The starting design is a 121-residue nanobody that sits across the N-terminal stretch of its target and a second patch where a helix runs into a loop. The target is a NIF system FeS cluster assembly NifU N-terminal domain-containing protein from Candidatus Magasanikbacteria.

Target sequence: MDEIYREYILDLYRNPLNKKTLADFDVQHREYNPHCGDDIEVFIKFDEDGRVADIGHQGTGCAISQAAVSLIMEYVKGKAKEEILVISDSTMIELLGIPISPMRMKCATLGLQAIRKGIEHGLNEFNESKRI

Starting design: EVQLVESGGGLVQPGGSLRLSCAASGSISNIFQMAWYRQAPGKGRELVAGIIHEWYYYYADSVKGRFTISRDNAKNTLYLQMNSLRPEDTAVYYCAFRRFDARSNSVKDYWGQGTLVTVSS

Folding the sequences together gives this model.
């Protein structure tokens, strides 16, 4: 049963989704995995309602990390910040559709981590300016 | 649990057509991968066609343009329409479903018993 997912992952690796930068963005954030050298940068633009209006990524990595960031970016389009912040690692693994070993988990989730941390940094700055 | 039962196999002449069905009993929620495999005598099992996440379709090069995989969610049934059949398509055809369990980070594969397709004059 793994053969179809191998073809699927390779197809996403060769033809990535949302692999672009944005000229106009609210979030720019980069994550890297120092153990394997995967490097993902994310760009997010939100609309007036705080929903994803546009999203992009760039960087390098293994087929799993690159396929995963393509998938999670399609998944988060149109979602609100609050919805994105509660997306679990298990949801990321479901989108990939294969078991991920503990050693590979950081590769599989790096893109989702970059998105969540990018949004968290923006929220912290906003909350501090409103409360102070 | 899921139980899979294939039907629609049989003897057909070269150039003919068959439609295989795979009926699933039980819940098919969280089934993200559905596929047809085949095994010819004395050979290994090979992937023929598959569906991932209801939108990604895969076909082996040997069957592209001749075979069509489809599903009917209301009937919990996976189909394989086989047209322009050739003697080399002779095999036992198996359907397979994969469920992902997010709690255990694991997959569960379900296989049917198989249905024999013989293409011969």
């Amino acid at each position: 049963m793994d053969e179809i997912y191998r073809e699927y992952i390779l197809d996403l690796y060769r033809n990535p989704l949302n692999k672009k930068t944005l000229a106009d963005f609210d979030v720019q954030h980069r994550e890297y995995n120092p153990h394997c050298g995967d490097d993902i940068e994310v760009f997010i633009k939100f609309d007036e309602d705080g929903r994803v209006a546009d999203i992009g990524h760039q960087g390098t990595g293994c087929a799993i990390s690159q396929a995963a960031v393509s998938l999670i970016m399609e998944y988060v389009k149109g979602k609100a910040k609050e919805e994105i912040l509660v997306i679990s690692d298990s949801t990321m693994i479901e989108l990939l559709g294969i078991p991920i070993s503990p050693m590979r988990m950081k590769c599989a989730t790096l893109g989702l981590q970059a998105i969540r941390k990018g949004i968290e940094h923006g929220l912290n700055e906003f909350n501090e300016s409103k409360r102070i | 649990e899921v139980q899979l039962v294939e039907s629609g196999g049989g003897l057909v002449q070269p150039g003919g057509s068959l439609r295989l069905s795979c009926a699933a009993s039980g819940s098919i929620s969280n089934i993200f991968q559905m596929a047809w495999y085949r095994q010819a005598p004395g050979k290994g099992r090979e992937l023929v066609a598959g569906i991932i996440h209801e939108w990604y379709y895969y076909y082996a090069d040997s069957v592209k343009g001749r075979f069509t995989i489809s599903r009917d969610n209301a009937k919990n049934t996976l189909y394989l329409q086989m047209n322009s059949l050739r003697p080399e398509d002779t095999a036992v055809y198996y359907c397979a479903f994969r469920r992902f369990d997010a709690r255990s980070n694991s997959v569960k594969d379900y296989w049917g018993q198989g249905t024999l397709v013989t293409v011969s004059s």

Numbering is sequential along each chain, and replacements are always in the binder. Binder Q33, Y37 and R98 gather around target M1, CDR2 covers target I4, Y5, E7 and Y8, and CDR3 reaches target I93, E94 and P99. All structures and effects come from prediction, and none has been confirmed by experiment. Each design is compared with its parent, the best design so far.

## Design 1: Y56I

Q: What does Y56I do in CDR2?

A: Predicted binding is weaker. Binder Y56 rests against target Y8, and with isoleucine the binder cannot be placed reliably. An aromatic ring may suit this neighbour better.

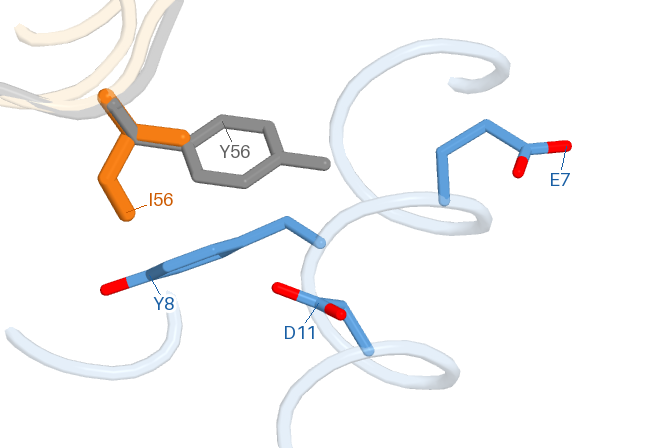
Y56I is laid onto the parent's pose, with the old side chain gray, the new one orange and target E7, Y8 and D11 blue. Only one of the repeated predictions is pictured each time, with dashes for its possible hydrogen bonds; the discussion ignores those that don't recur across predictions.

## Design 2: Y58F

Q: Does removing a CDR2 hydroxyl with Y58F matter?

A: The replacement is predicted to be neutral, and the parent stays. Either ring lies against target E7, so the hydroxyl seems to add little.

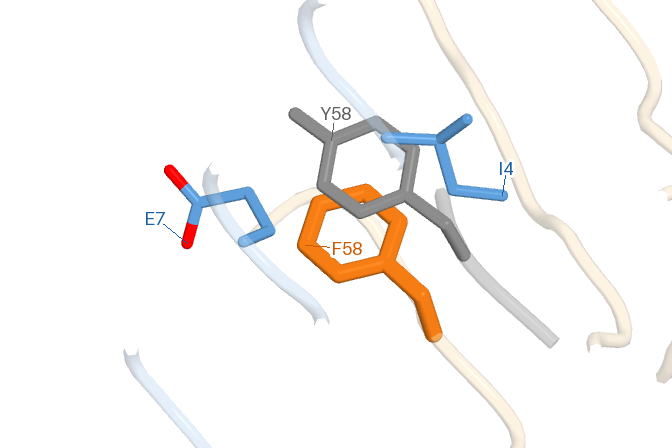
Y58F is shown beside target I4 and E7.

## Design 3: Y56L+F100Y

Q: How does Y56L+F100Y fare?

A: It is a poorer predicted binder. In the parent, Y56 meets target Y8 and F100 meets target I93 and E94, but this design has no dependable pose. Losing the ring at 56 may again contribute, though neither replacement is isolated.

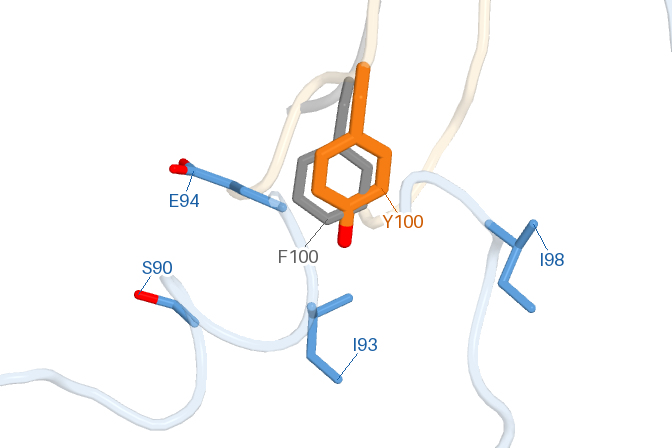
F100Y is shown near target S90, I93, E94 and I98.

## Design 4: I52D+A102D

Q: What follows from adding acidic side chains with I52D+A102D?

A: The predicted effect is strongly negative. Binder I52 nestles among target I4, Y5 and Y8, while binder A102 touches target E94. The new pose is uncertain, but burying a charge and placing an acid beside glutamate are both plausible costs.

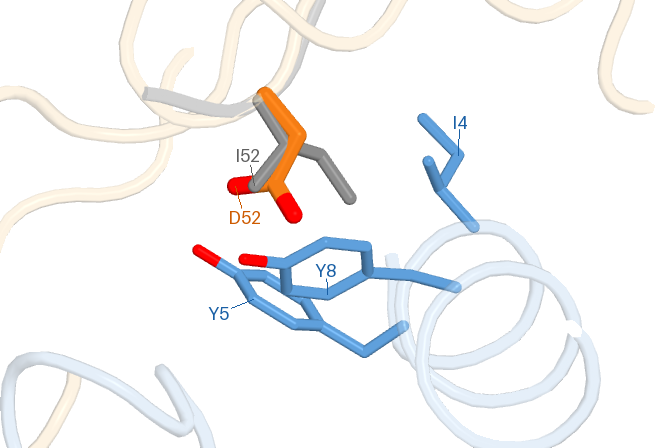
I52D is laid onto the parent's pose among target I4, Y5 and Y8.

## Design 5: W55R+V107F

Q: What happens when W55R+V107F changes CDR2 and CDR3 together?

A: Predicted binding is stronger, and this becomes the parent. Binder position 55 trades packing on target Y8 for a salt bridge with target E74. Where V107 reaches only target P99, F107 also covers target I93, G97 and I98. The ring probably fills the helix-loop junction better, but either replacement could supply the gain.

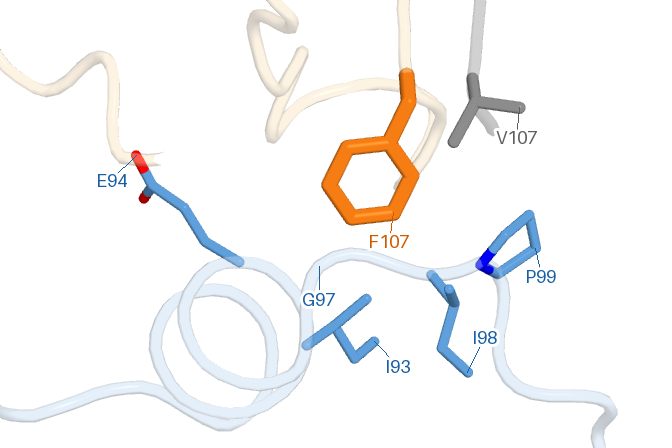
V107F is shown with target I93, E94 and G97 to P99.

## Design 6: F107Y

Q: What does adding a hydroxyl with F107Y do?

A: The design is far inferior by the score. Binder Y107 hydrogen-bonds to the backbone of target I93, G97 and I98, but gives up the packing on I93. Those bonds may not repay the cost of taking a hydroxyl out of water.

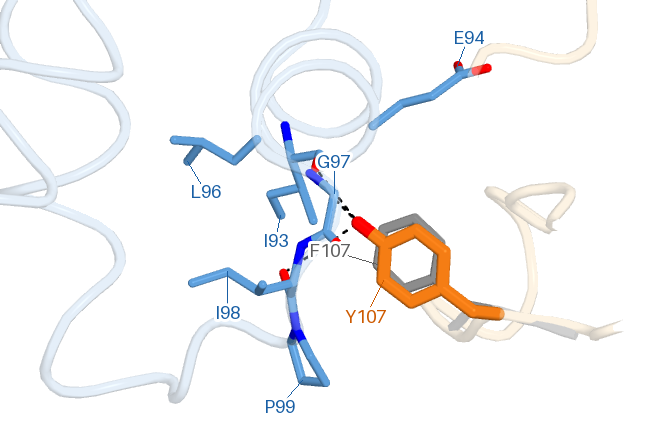
F107Y is shown beside target I93, E94 and L96 to P99.

## Design 7: F107K

Q: How does a positive charge, F107K, do at the same spot?

A: It is predicted to be deleterious. Binder K107 forms a salt bridge with target D2 and leaves the junction, while binder F100 shifts onto target G97 to P99. Together with design 6, this suggests that a nonpolar ring suits position 107.

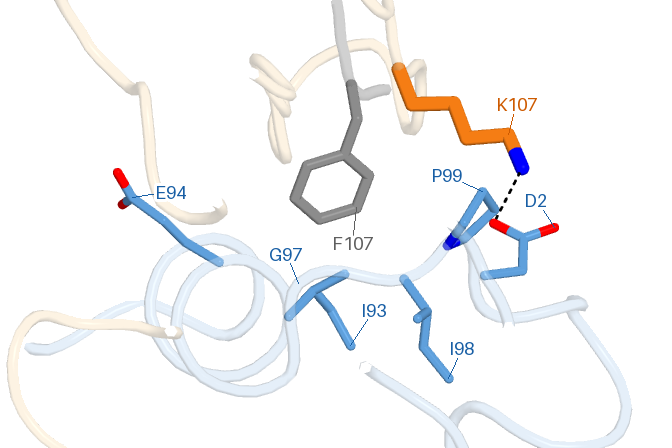
F107K is shown with target D2, I93, E94 and G97 to P99.

## Design 8: Q33G

Q: What comes of removing a CDR1 side chain with Q33G?

A: The result is a better predicted binder and the new parent. Binder Q33 leans on target M1, whereas the G33 backbone hydrogen-bonds to target Y5. Binder R98 also gains contact with Y5, so glycine may make room for a closer fit.

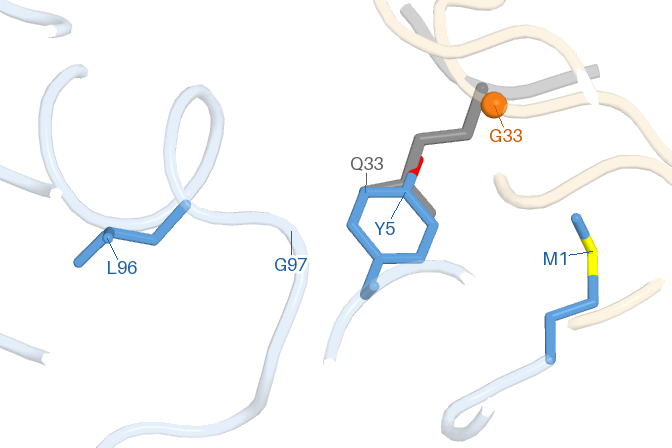
Q33G is shown near target M1, Y5, L96 and G97.

## Design 9: Y58K

Q: What is the effect of Y58K in CDR2?

A: The predicted effect is positive, and the replacement is carried forward. Binder K58 keeps the tyrosine's packing on target I4 and E7 and adds a salt bridge with E7. Since phenylalanine changes little here, the complementary charge is the likely benefit.

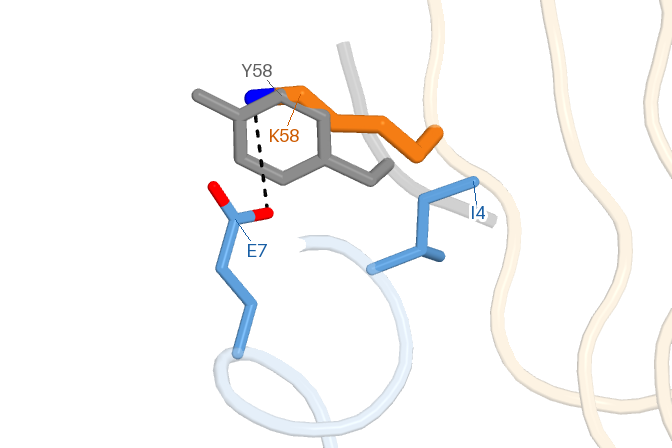
Y58K is shown beside target I4 and E7.

## Design 10: H53F

Q: How does H53F, a swap of rings in CDR2, compare?

A: It is inferior by the score. Binder H53 touches target Y8, L71 and L95 and hydrogen-bonds to the L95 backbone. Phenylalanine picks up target E74 and Y75 but loses Y8 and that bond, apparently a poor trade.

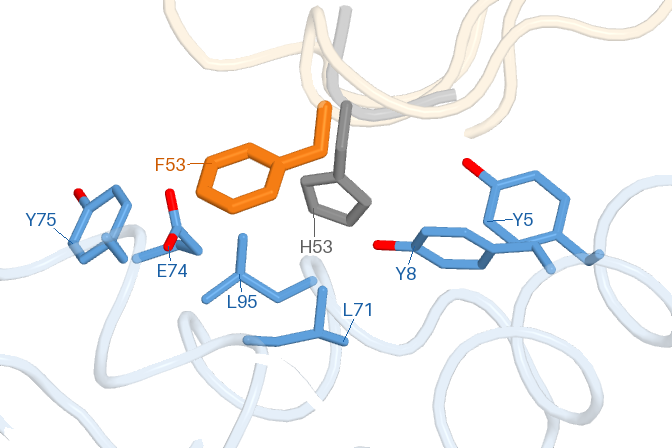
H53F is shown among target Y8, L71, E74, Y75 and L95.

## Design 11: F32V+I52V

Q: What do the smaller side chains of F32V+I52V bring?

A: Predicted binding is weaker. Binder V52 retains the isoleucine's partners, target I4, Y5 and Y8. Binder F32 spans target Y75, E94 and L95, whereas V32 keeps E94 and meets target Y5. Lost aromatic coverage may be responsible, though the two replacements cannot be separated.

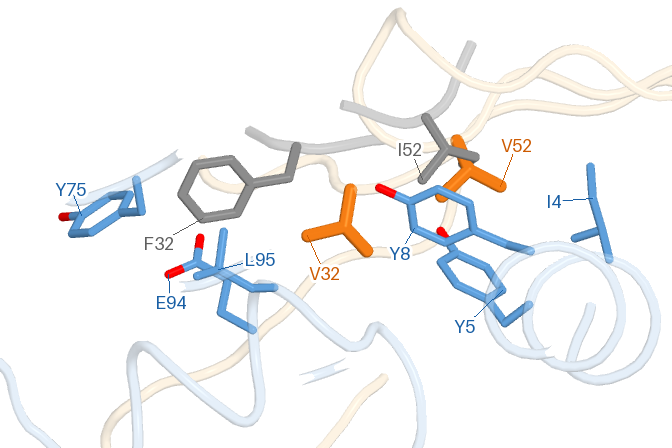
F32V+I52V is shown with target I4, Y5, Y8, Y75, E94 and L95.

## Design 12: R98I

Q: What happens with R98I in CDR3?

A: This is a much poorer predicted binder. Binder R98 lies against target M1, D2 and Y5, forms a salt bridge with D2 and hydrogen-bonds to the target G97 backbone. Isoleucine yields no trustworthy pose, suggesting that arginine ties the two target patches together.

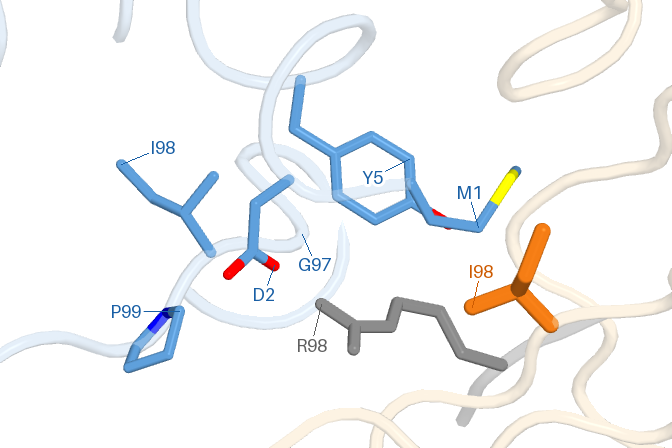
R98I is shown near target M1, D2, Y5 and G97 to P99.

## Design 13: S106T

Q: Does S106T in CDR3 make a difference?

A: Predicted binding is about the same, so the parent stays. Neither side chain holds a lasting contact with the target, which fits the outcome.

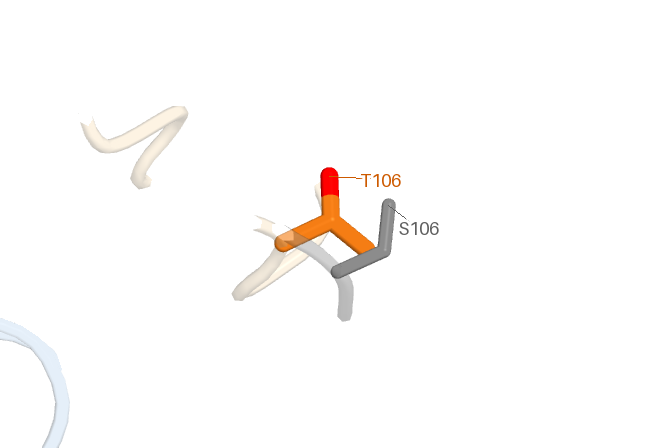
S106T is shown with no target residue close enough to draw.

## Design 14: H53V

Q: How does a short branched side chain, H53V, fare?

A: It is predicted to be highly deleterious. Binder V53 only grazes target Y8 and L95, losing the histidine's contact with target L71 and its backbone bond. Phenylalanine costs less, so both reach and hydrogen bonding seem to matter.

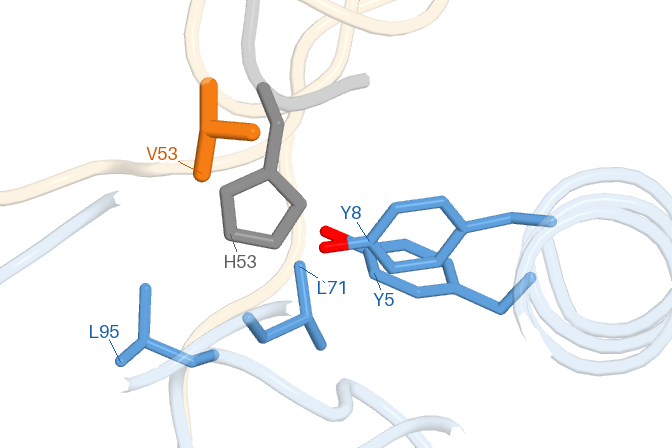
H53V is shown with target Y5, Y8, L71 and L95.

## Design 15: D101N

Q: What does removing a CDR3 charge with D101N do?

A: The predicted effect is neutral, and the replacement is not kept. Binder position 101 makes no consistent target contact in either form.

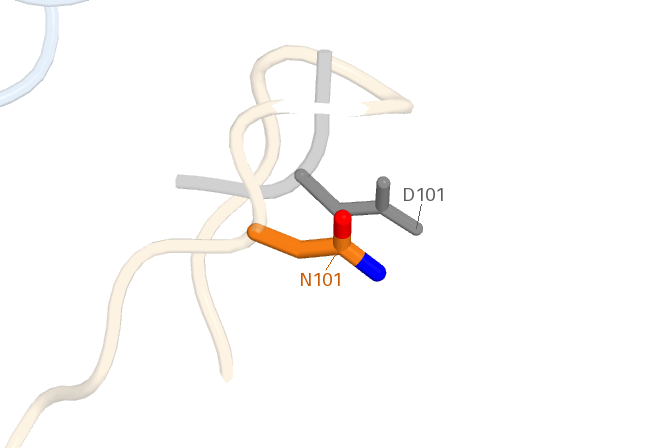
D101N is shown with no target residue within drawing range.

## Design 16: F32Y

Q: What follows from F32Y in CDR1?

A: Predicted binding is far weaker. Binder Y32 hydrogen-bonds to target E94 but loses the phenylalanine's packing on target Y75 and L95. As at binder position 107, a new polar bond seems not to make up for disturbed hydrophobic contact.

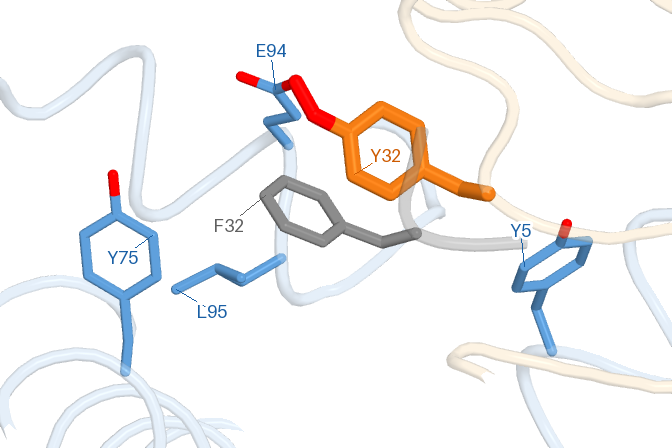
F32Y is shown beside target Y5, Y75, E94 and L95.

## Design 17: F100S

Q: What happens when F100S removes a CDR3 ring?

A: The design is about level by the score, and the parent stays. Binder F100 covers target S90, I93 and E94, while serine just brushes E94. New polar contacts from binder Y56 and K58 to target D11 may offset the loss.

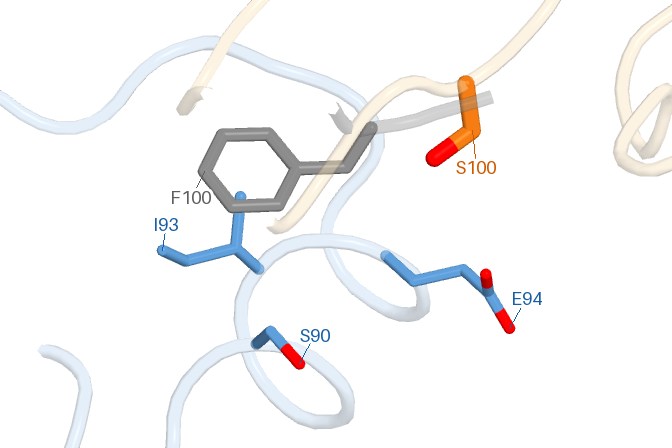
F100S is shown near target S90, I93 and E94.

## What this target wants

The best design is design 9, which carries Q33G+W55R+Y58K+V107F. It is far superior to the start by the score, and its interface is predicted with confidence.

Final design: EVQLVESGGGLVQPGGSLRLSCAASGSISNIFGMAWYRQAPGKGRELVAGIIHERYYKYADSVKGRFTISRDNAKNTLYLQMNSLRPEDTAVYYCAFRRFDARSNSFKDYWGQGTLVTVSS

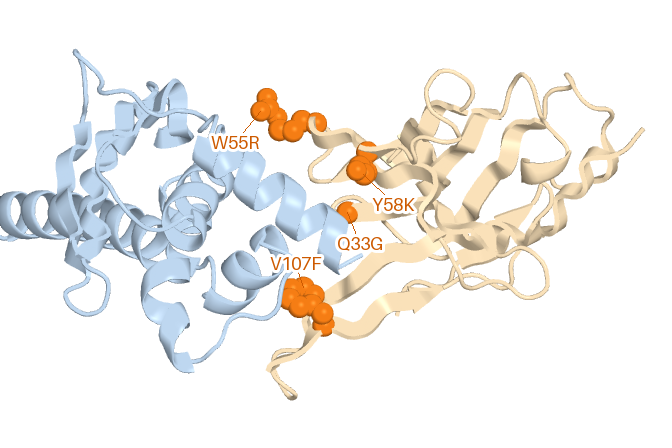
The final complex is shown with the target pale blue, the binder pale orange and the side chains that differ from the start as orange spheres.

At the target's N-terminal stretch, the predictions favor binder R98 against target D2, a hydrophobic I52 and an aromatic Y56 around target Y8, and K58 beside target E7. They also favor glycine at binder position 33, next to target Y5. Binder R55 ends up against target Y8 and L17, but its own contribution is untested.

Around target I93 to P99, they favor phenylalanine at binder positions 32 and 107, and histidine at 53 to combine packing with a bond to the target L95 backbone. Binder positions 100, 101 and 106 tolerate the single replacements tried.

The predictions argue against hydroxyls on the rings at binder positions 32 and 107, lysine at 107, aliphatic replacements at 53, 56 or 98, and the pair of aspartates at 52 and 102. Added polar contacts appear to help most when the existing hydrophobic packing survives.